Engineer: The target is a bacterial ChrR-like cupin domain-containing protein, and the site spans several strands and their neighboring loops. The binder is a nanobody, numbered sequentially rather than by an antibody scheme.

Target: MPGQIFINTIEQPWVDLTQFPGTQFLPLAEPVPQGSIHRLKMSAGTTIPVHIHLCDEYVYILAGVVETGGITSSVGTFWFTPANTRQGPHKAITDVELLTIRLGAMGTFEFDSDL

Starting nanobody: QVQLQESGGGLVQAGGSLRLSCAASERNDSIKIVGWFRQGPGKEREFAAAIFWYYDATYYADSVKGRFTISRDNDKNTVYLQMNSLKPDDTAVYYCAAKEGSWAFRVDDPDEVDYWGQGTQVTVSS

Predicted starting complex, target first:
Amino acid sequence: MPGQIFINTIEQPWVDLTQFPGTQFLPLAEPVPQGSIHRLKMSAGTTIPVHIHLCDEYVYILAGVVETGGITSSVGTFWFTPANTRQGPHKAITDVELLTIRLGAMGTFEFDSDL
Amino acid sequence: QVQLQESGGGLVQAGGSLRLSCAASERNDSIKIVGWFRQGPGKEREFAAAIFWYYDATYYADSVKGRFTISRDNDKNTVYLQMNSLKPDDTAVYYCAAKEGSWAFRVDDPDEVDYWGQGTQVTVSS
């Protein structure tokens, strides 16, 4: 096993999330199978629908203002969502950047057709 | 050891379309990104497109954006590259590439690729 791994991500390309128009993510690591540590950009007005992860998730707001579940939060906010907890919708009020740590697969999302 | 098998290359007129396929010989849950690089005559291997295996997350080189579409079929362990509006400059050997990862990496860096296919020739005539 290598020791510490250092990667300067400043020039790493952002990738589009086709399932969520208006978002891009920058992958950092997979801490557990199908989990993710990533940065996420949301352009203003972007909405991520209500969803449930079967795993713990941690989010830190790096920039902007986001409304989640009716609660407005801004840069410097940290939130923790325990496994099997309904969360969202997340709506970018401004352009937003998040650091996300998800300790498992994404789970299920409630799109309009599911309501 | 994963082996990648490309297919779908060939000769096509400018403006035409081709679809490349890349099938993996076995499921490998450590593979996170699959994509395509290409090498034209006298050129270095360059990135074309990539898709994250478990996400609908895609990335394209500027030279192919809007013309190429990458997609996947989870049941067949296969990634596709739909190439439309082909130009003579798209002539190249196209290599399927796969990346394992639990680490940060550049999606477009050939030095980060863990598995390469043998390549399939695409030739676009004027």

Analyst: Every structure and effect on binding here is a model's prediction, with no experiment behind it. The starting nanobody has no reliable pose on the target.

Engineer: What does F52H do in CDR2?

Analyst: Without a pose, Phe52 has no contacts to assign. The mutant ranks lower and is dropped. It also lacks a reliable pose, so contacts offer no explanation.

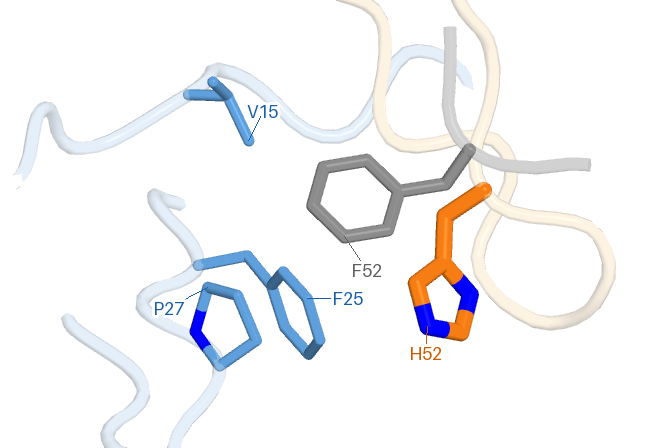
F52H near target Val15, Phe25 and Pro27, with the old side chain gray, the new one orange and target residues blue. Each close-up shows one of several predicted models, with close polar atoms joined by dashes; only those that persist from model to model count as bonds in the text.

Engineer: And W103Y, in CDR3?

Analyst: The partners of Trp103 are likewise unknown. The change is predicted to be beneficial, making this the current lead. A pose emerges, with Tyr103 grazing target Ile7, Leu28, Ala29 and Glu30. The smaller ring may fit more easily there.

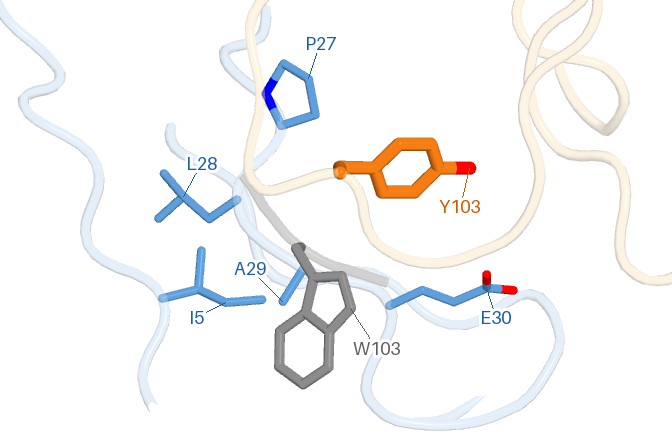
W103Y beside target Ile5 and Pro27 through Glu30.

Engineer: What about D109N, also in CDR3?

Analyst: Asp109 makes no lasting contact with the target. The change is predicted to be neutral and is not kept. Asn109 finds no partner either, which probably explains why the charge matters little.

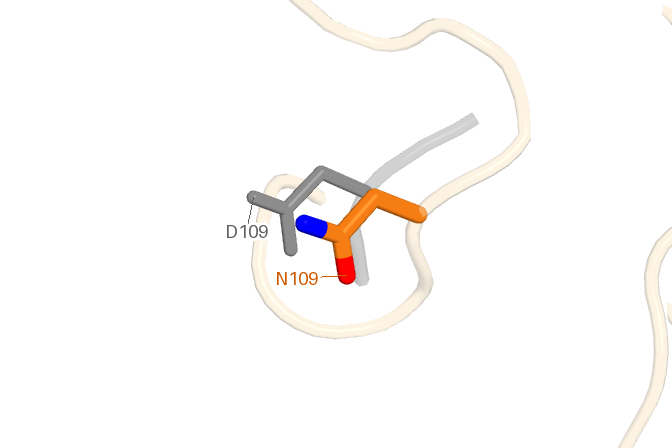
D109N, with no target residue close enough to draw.

Engineer: How does D56G fare in CDR2?

Analyst: Asp56 hydrogen-bonds to target Thr18 through its backbone. Computed binding goes down sharply, and the pose becomes uncertain. Glycine could make the same bonds, so its flexibility may be unsettling the loop.

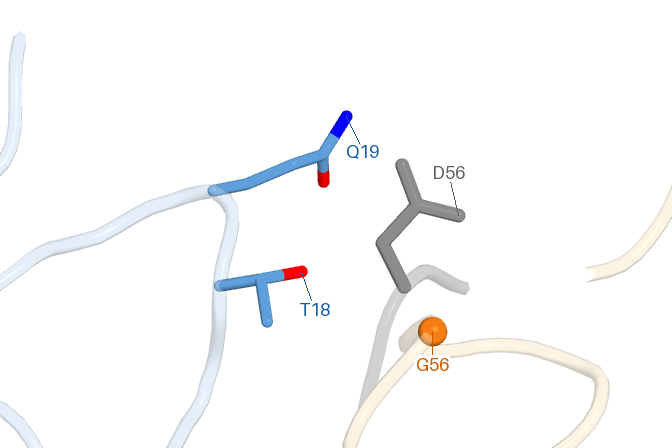
D56G beside target Thr18 and Gln19.

Engineer: What happens with S102R in CDR3?

Analyst: Ser102 has no consistent target partner. The mutant is a better predicted binder and becomes the current lead. Binder Arg102 rests against target Glu30, and their backbones share a hydrogen bond. The opposite charges may help too, though no salt bridge appears between them.

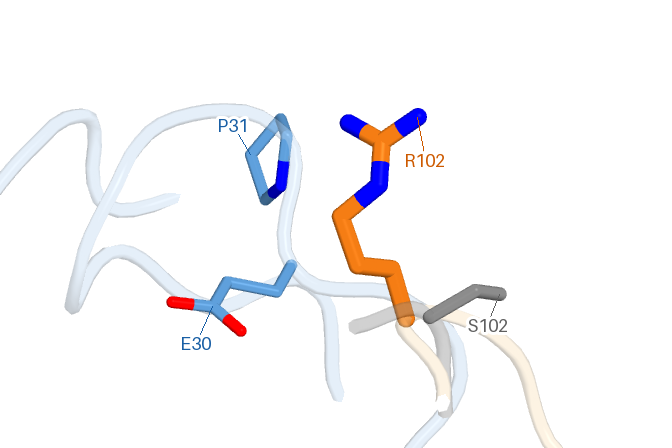
S102R near target Glu30 and Pro31.

Engineer: And Y59S in CDR2?

Analyst: Tyr59 lies against target Pro13 and Val15. The mutant ranks about level, so tyrosine stays. Ser59 keeps only the Val15 contact, suggesting that the ring's contact with Pro13 adds little.

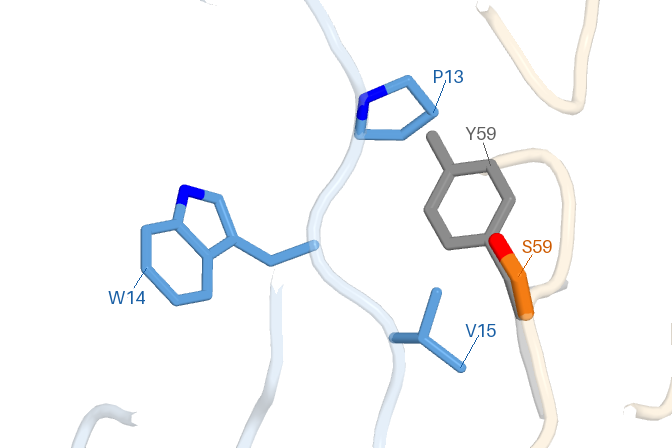
Y59S beside target Pro13, Trp14 and Val15.

Engineer: What does D56G do now that the binder carries Arg102?

Analyst: Asp56 still makes its backbone bonds to target Thr18. The change is computed to be unfavorable and is discarded. Again there is no dependable pose, consistent with this position needing a more restrained backbone.

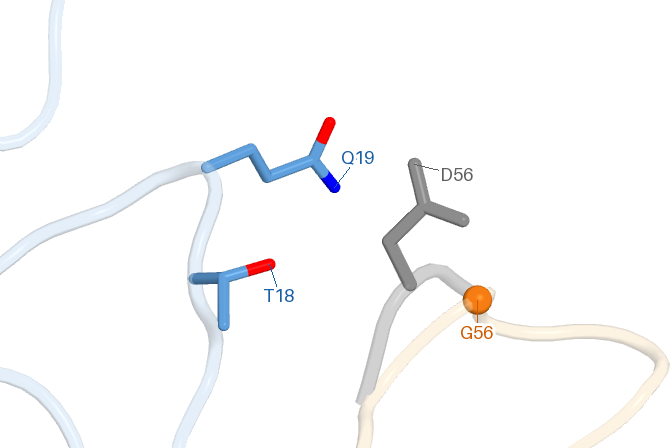
D56G with target Thr18 and Gln19.

Engineer: How about A57G+A104G?

Analyst: Ala57 in CDR2 touches target Phe25. Ala104 in CDR3 contacts target Ile7 and Leu28, with a backbone hydrogen bond to the latter. Computed binding goes up, and both changes enter the current lead.

Gly57 only brushes target Val15, Asp16, Leu17 and Phe25, and Gly104 skims Ile7. However, binder Phe105 gains packing against target Pro27 and Leu28, and binder Tyr54 reaches target Gln34. Phe105 loses a hydrogen bond to target Gln12, and binder Val107 leaves target Pro13. Removing the methyl groups may let nearby rings settle, but neither change can be credited alone.

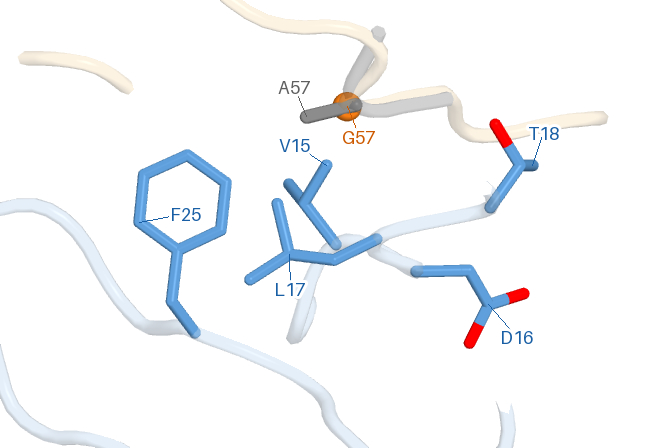
A57G among target Val15 through Thr18 and Phe25.

Engineer: What does G101K do in CDR3?

Analyst: Gly101 lightly touches target Glu30. The change is predicted to be strongly deleterious, so glycine stays. Lys101 makes no stable contact despite that nearby acid. Perhaps the loop needs a shape that glycine adopts more readily.

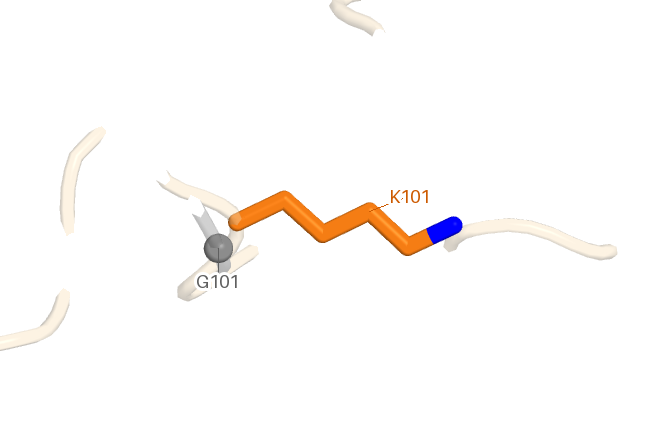
G101K, with no target residue near enough to show.

Engineer: And F52Y+F105Y?

Analyst: Phe52 covers target Val15, Phe25 and Pro27, while Phe105 lies along Pro27, Leu28 and Ala29. The mutant ranks higher and takes over as the current lead. Both tyrosines keep those partners. Binder Tyr103 gains packing on target Ile7 and loses Ala29, binder Lys32 stops packing against target Glu30, and binder Asp56 loses its bond to the backbone of target Thr18. These shifts don't clearly explain the gain or show which hydroxyl matters.

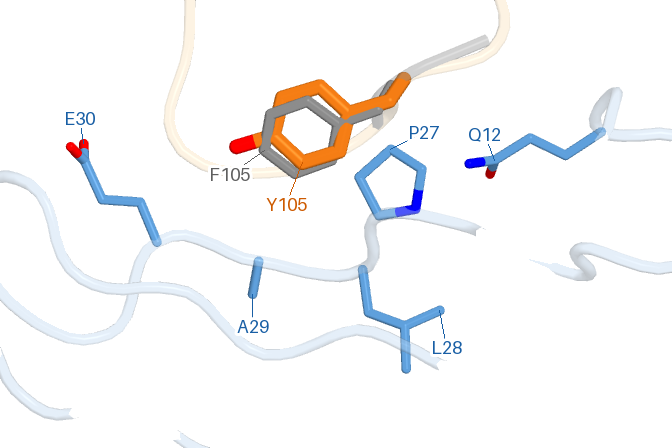
F105Y near target Gln12 and Pro27 through Glu30.

Engineer: What comes of G57I+Y105I?

Analyst: Gly57 skims target Val15, Asp16 and Leu17, and Tyr105 rests on Pro27 through Ala29. This is a much poorer predicted binder, with no trustworthy pose, and it is set aside. Branched isoleucine might crowd position 57, substitute badly for the flat ring at 105, or both.

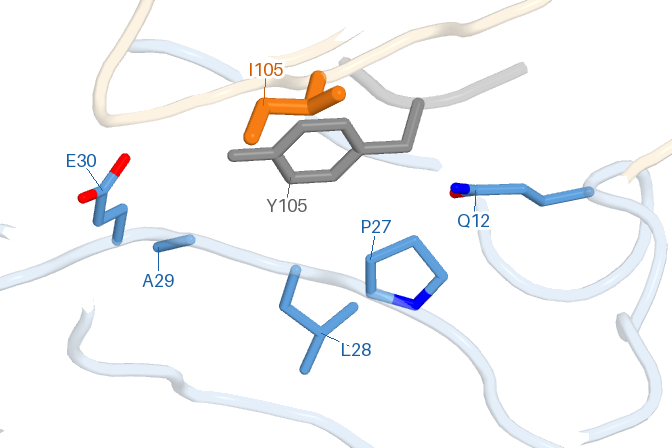
Y105I near target Gln12 and Pro27 through Glu30.

Engineer: What about Y55G+R102V?

Analyst: Tyr55 in CDR2 contacts target Met106, and binder Arg102 holds target Glu30. The pair is computed to be highly unfavorable and is dropped. Gly55 makes backbone hydrogen bonds with target Thr18 and Gln19, while Val102 meets Pro27 and Ala29. Binder Tyr103 loses target Ile7, and Tyr105 loses Pro27 and Leu28. The new contacts, including others in CDR3, apparently cannot replace the lost ones, though either change could be responsible.

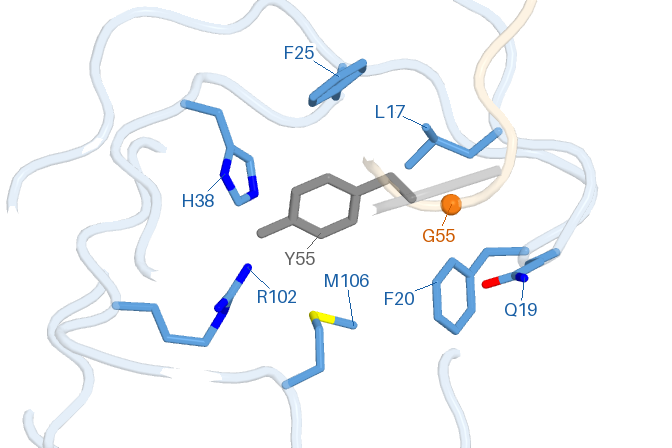
Y55G among target residues including Leu17, Gln19, Phe20 and Met106.

Engineer: How does N28T+Y55L fare?

Analyst: Asn28 in CDR1 has no regular target contact, and Tyr55 touches target Met106. The pair is predicted to be beneficial and joins the current lead. Thr28 stays unengaged, but Leu55 nestles against target Leu17, Phe20 and Met106. That hydrophobic fit seems to outweigh losing binder Arg106's salt bridge to target Glu11 and binder Asp108's contact with target Pro13.

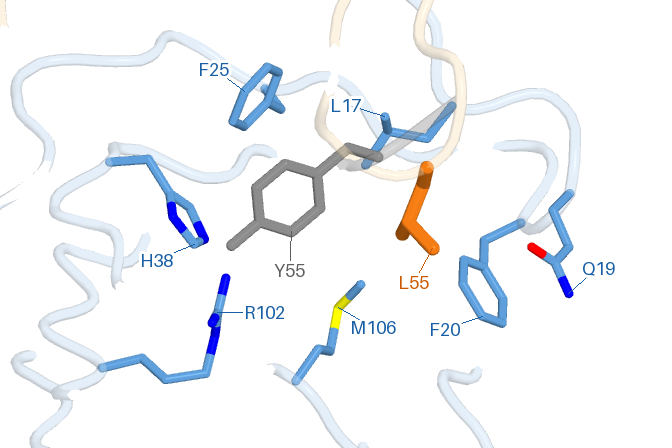
Y55L among target residues including Leu17, Phe20 and Met106.

Engineer: And L55Y alone, leaving Thr28 in place?

Analyst: Leu55 sits against that same hydrophobic cluster. Computed binding goes down, so leucine stays. Tyr55 reaches only target Met106, and binder Trp53 loses target Phe25, although the Arg106 salt bridge returns and binder Asp56 gains a bond to target Thr18. This isolates position 55 and supports leucine as a source of the preceding gain.

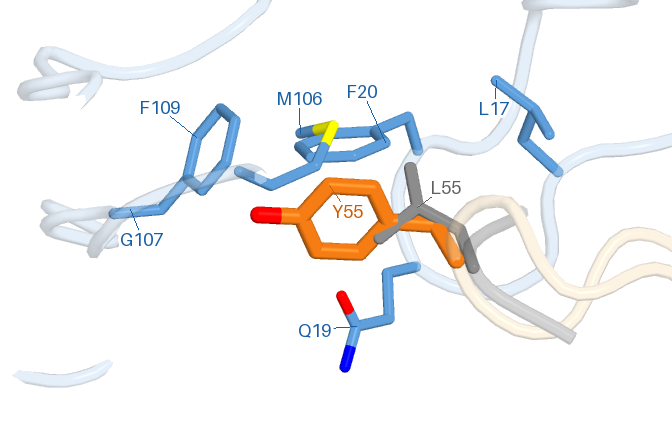
L55Y near target Leu17, Phe20, Met106 and their neighbors.

Engineer: What does W53I do in CDR2?

Analyst: Trp53 lies against target Phe25 and Pro27. The mutant ranks lower and is not kept. Ile53 has no lasting contact, and binder Tyr54 leaves target Leu17, Phe25 and His38 for Gln34. The broad indole probably both covers the strand and positions its neighbor.

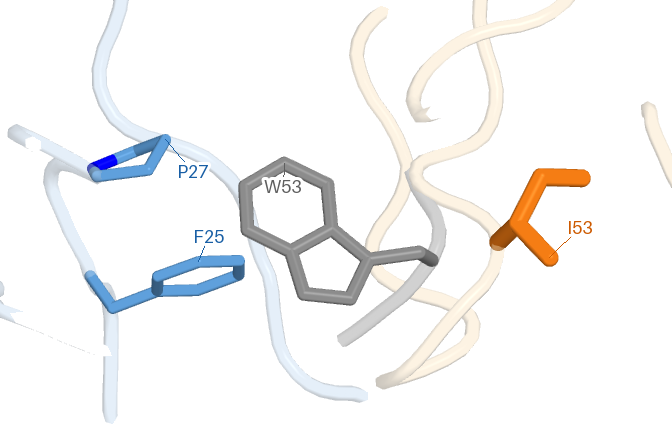
W53I beside target Phe25 and Pro27.

Engineer: And Y52L+Y54S?

Analyst: Tyr52 contacts target Val15, Phe25 and Pro27, and Tyr54 contacts Leu17, Phe25, His38 and Met106. The mutant ranks far lower, leaving the current lead in place. Leu52 retains only Phe25, and Ser54 disengages. Binder Trp53 also loses its packing, and Leu55 loses target Phe20. The smaller side chains seem to undo a shared hydrophobic surface, but their effects cannot be separated.

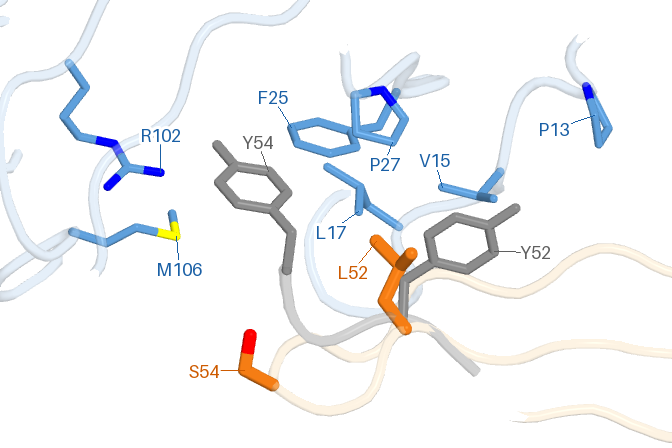
Y52L+Y54S near target residues including Val15, Leu17, Phe25, Pro27 and Met106.

Engineer: What about Y54R+Y103F?

Analyst: Tyr54 has those same partners, while Tyr103 rests on target Ile5 and Ile7. The pair is predicted to be strongly deleterious and is discarded. Phe103 keeps both isoleucines and adds target Ala29, whereas Arg54 merely grazes target Gln34. Binder Trp53 again loses its packing, and Leu55 loses target Phe20. Placing a charge in the hydrophobic patch at position 54 is the likelier cause, though it is not isolated.

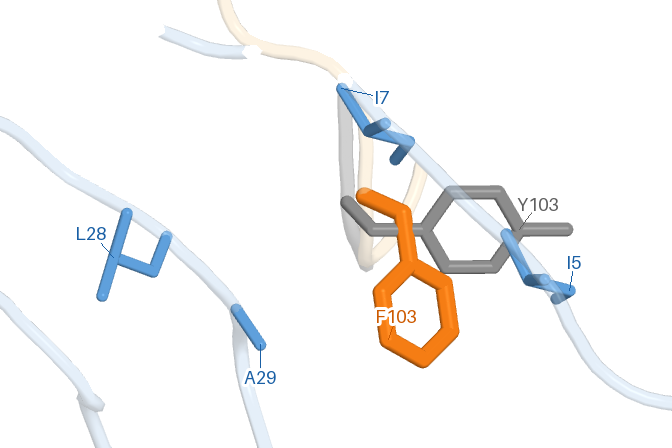
Y103F beside target Ile5, Ile7, Leu28 and Ala29.

Engineer: Which design comes out best overall?

Analyst: The one carrying N28T+F52Y+Y55L+A57G+S102R+W103Y+A104G+F105Y. It is a far better predicted binder than the start, with a confidently modelled interface.

Final nanobody: QVQLQESGGGLVQAGGSLRLSCAASERTDSIKIVGWFRQGPGKEREFAAAIYWYLDGTYYADSVKGRFTISRDNDKNTVYLQMNSLKPDDTAVYYCAAKEGRYGYRVDDPDEVDYWGQGTQVTVSS

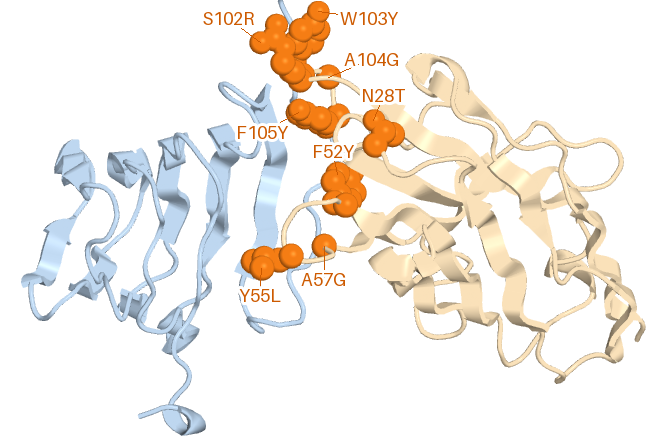
The final complex, with the target pale blue, the binder pale orange and side chains that differ from the start as orange spheres.

Engineer: So what does this target want from a binder?

Analyst: The predictions favor a hydrophobic CDR2 surface. Aromatic Tyr52, Trp53 and Tyr54 gather around target Phe25, while aliphatic Leu55 fits target Leu17, Phe20 and Met106. In CDR3, they favor Tyr103 against target Ile5 and Ile7, and Tyr105 along target Pro27 through Ala29.

Polar contacts complete the modelled interface. Target Glu30 takes a backbone hydrogen bond from binder Arg102 and a salt bridge from binder Lys32, and binder Thr58 pairs its backbone with target Asp16.

On the binder, the predictions favor keeping Gly101 and the Gly57 and Gly104 pair, while avoiding glycine at 56, isoleucine at 53 and tyrosine at 55. Paired changes also caution against replacing the rings at 52, 54 and 105 with smaller side chains, or putting a charge at 54. Extra hydrogen bonds or a salt bridge do not appear to make up for losing that hydrophobic packing.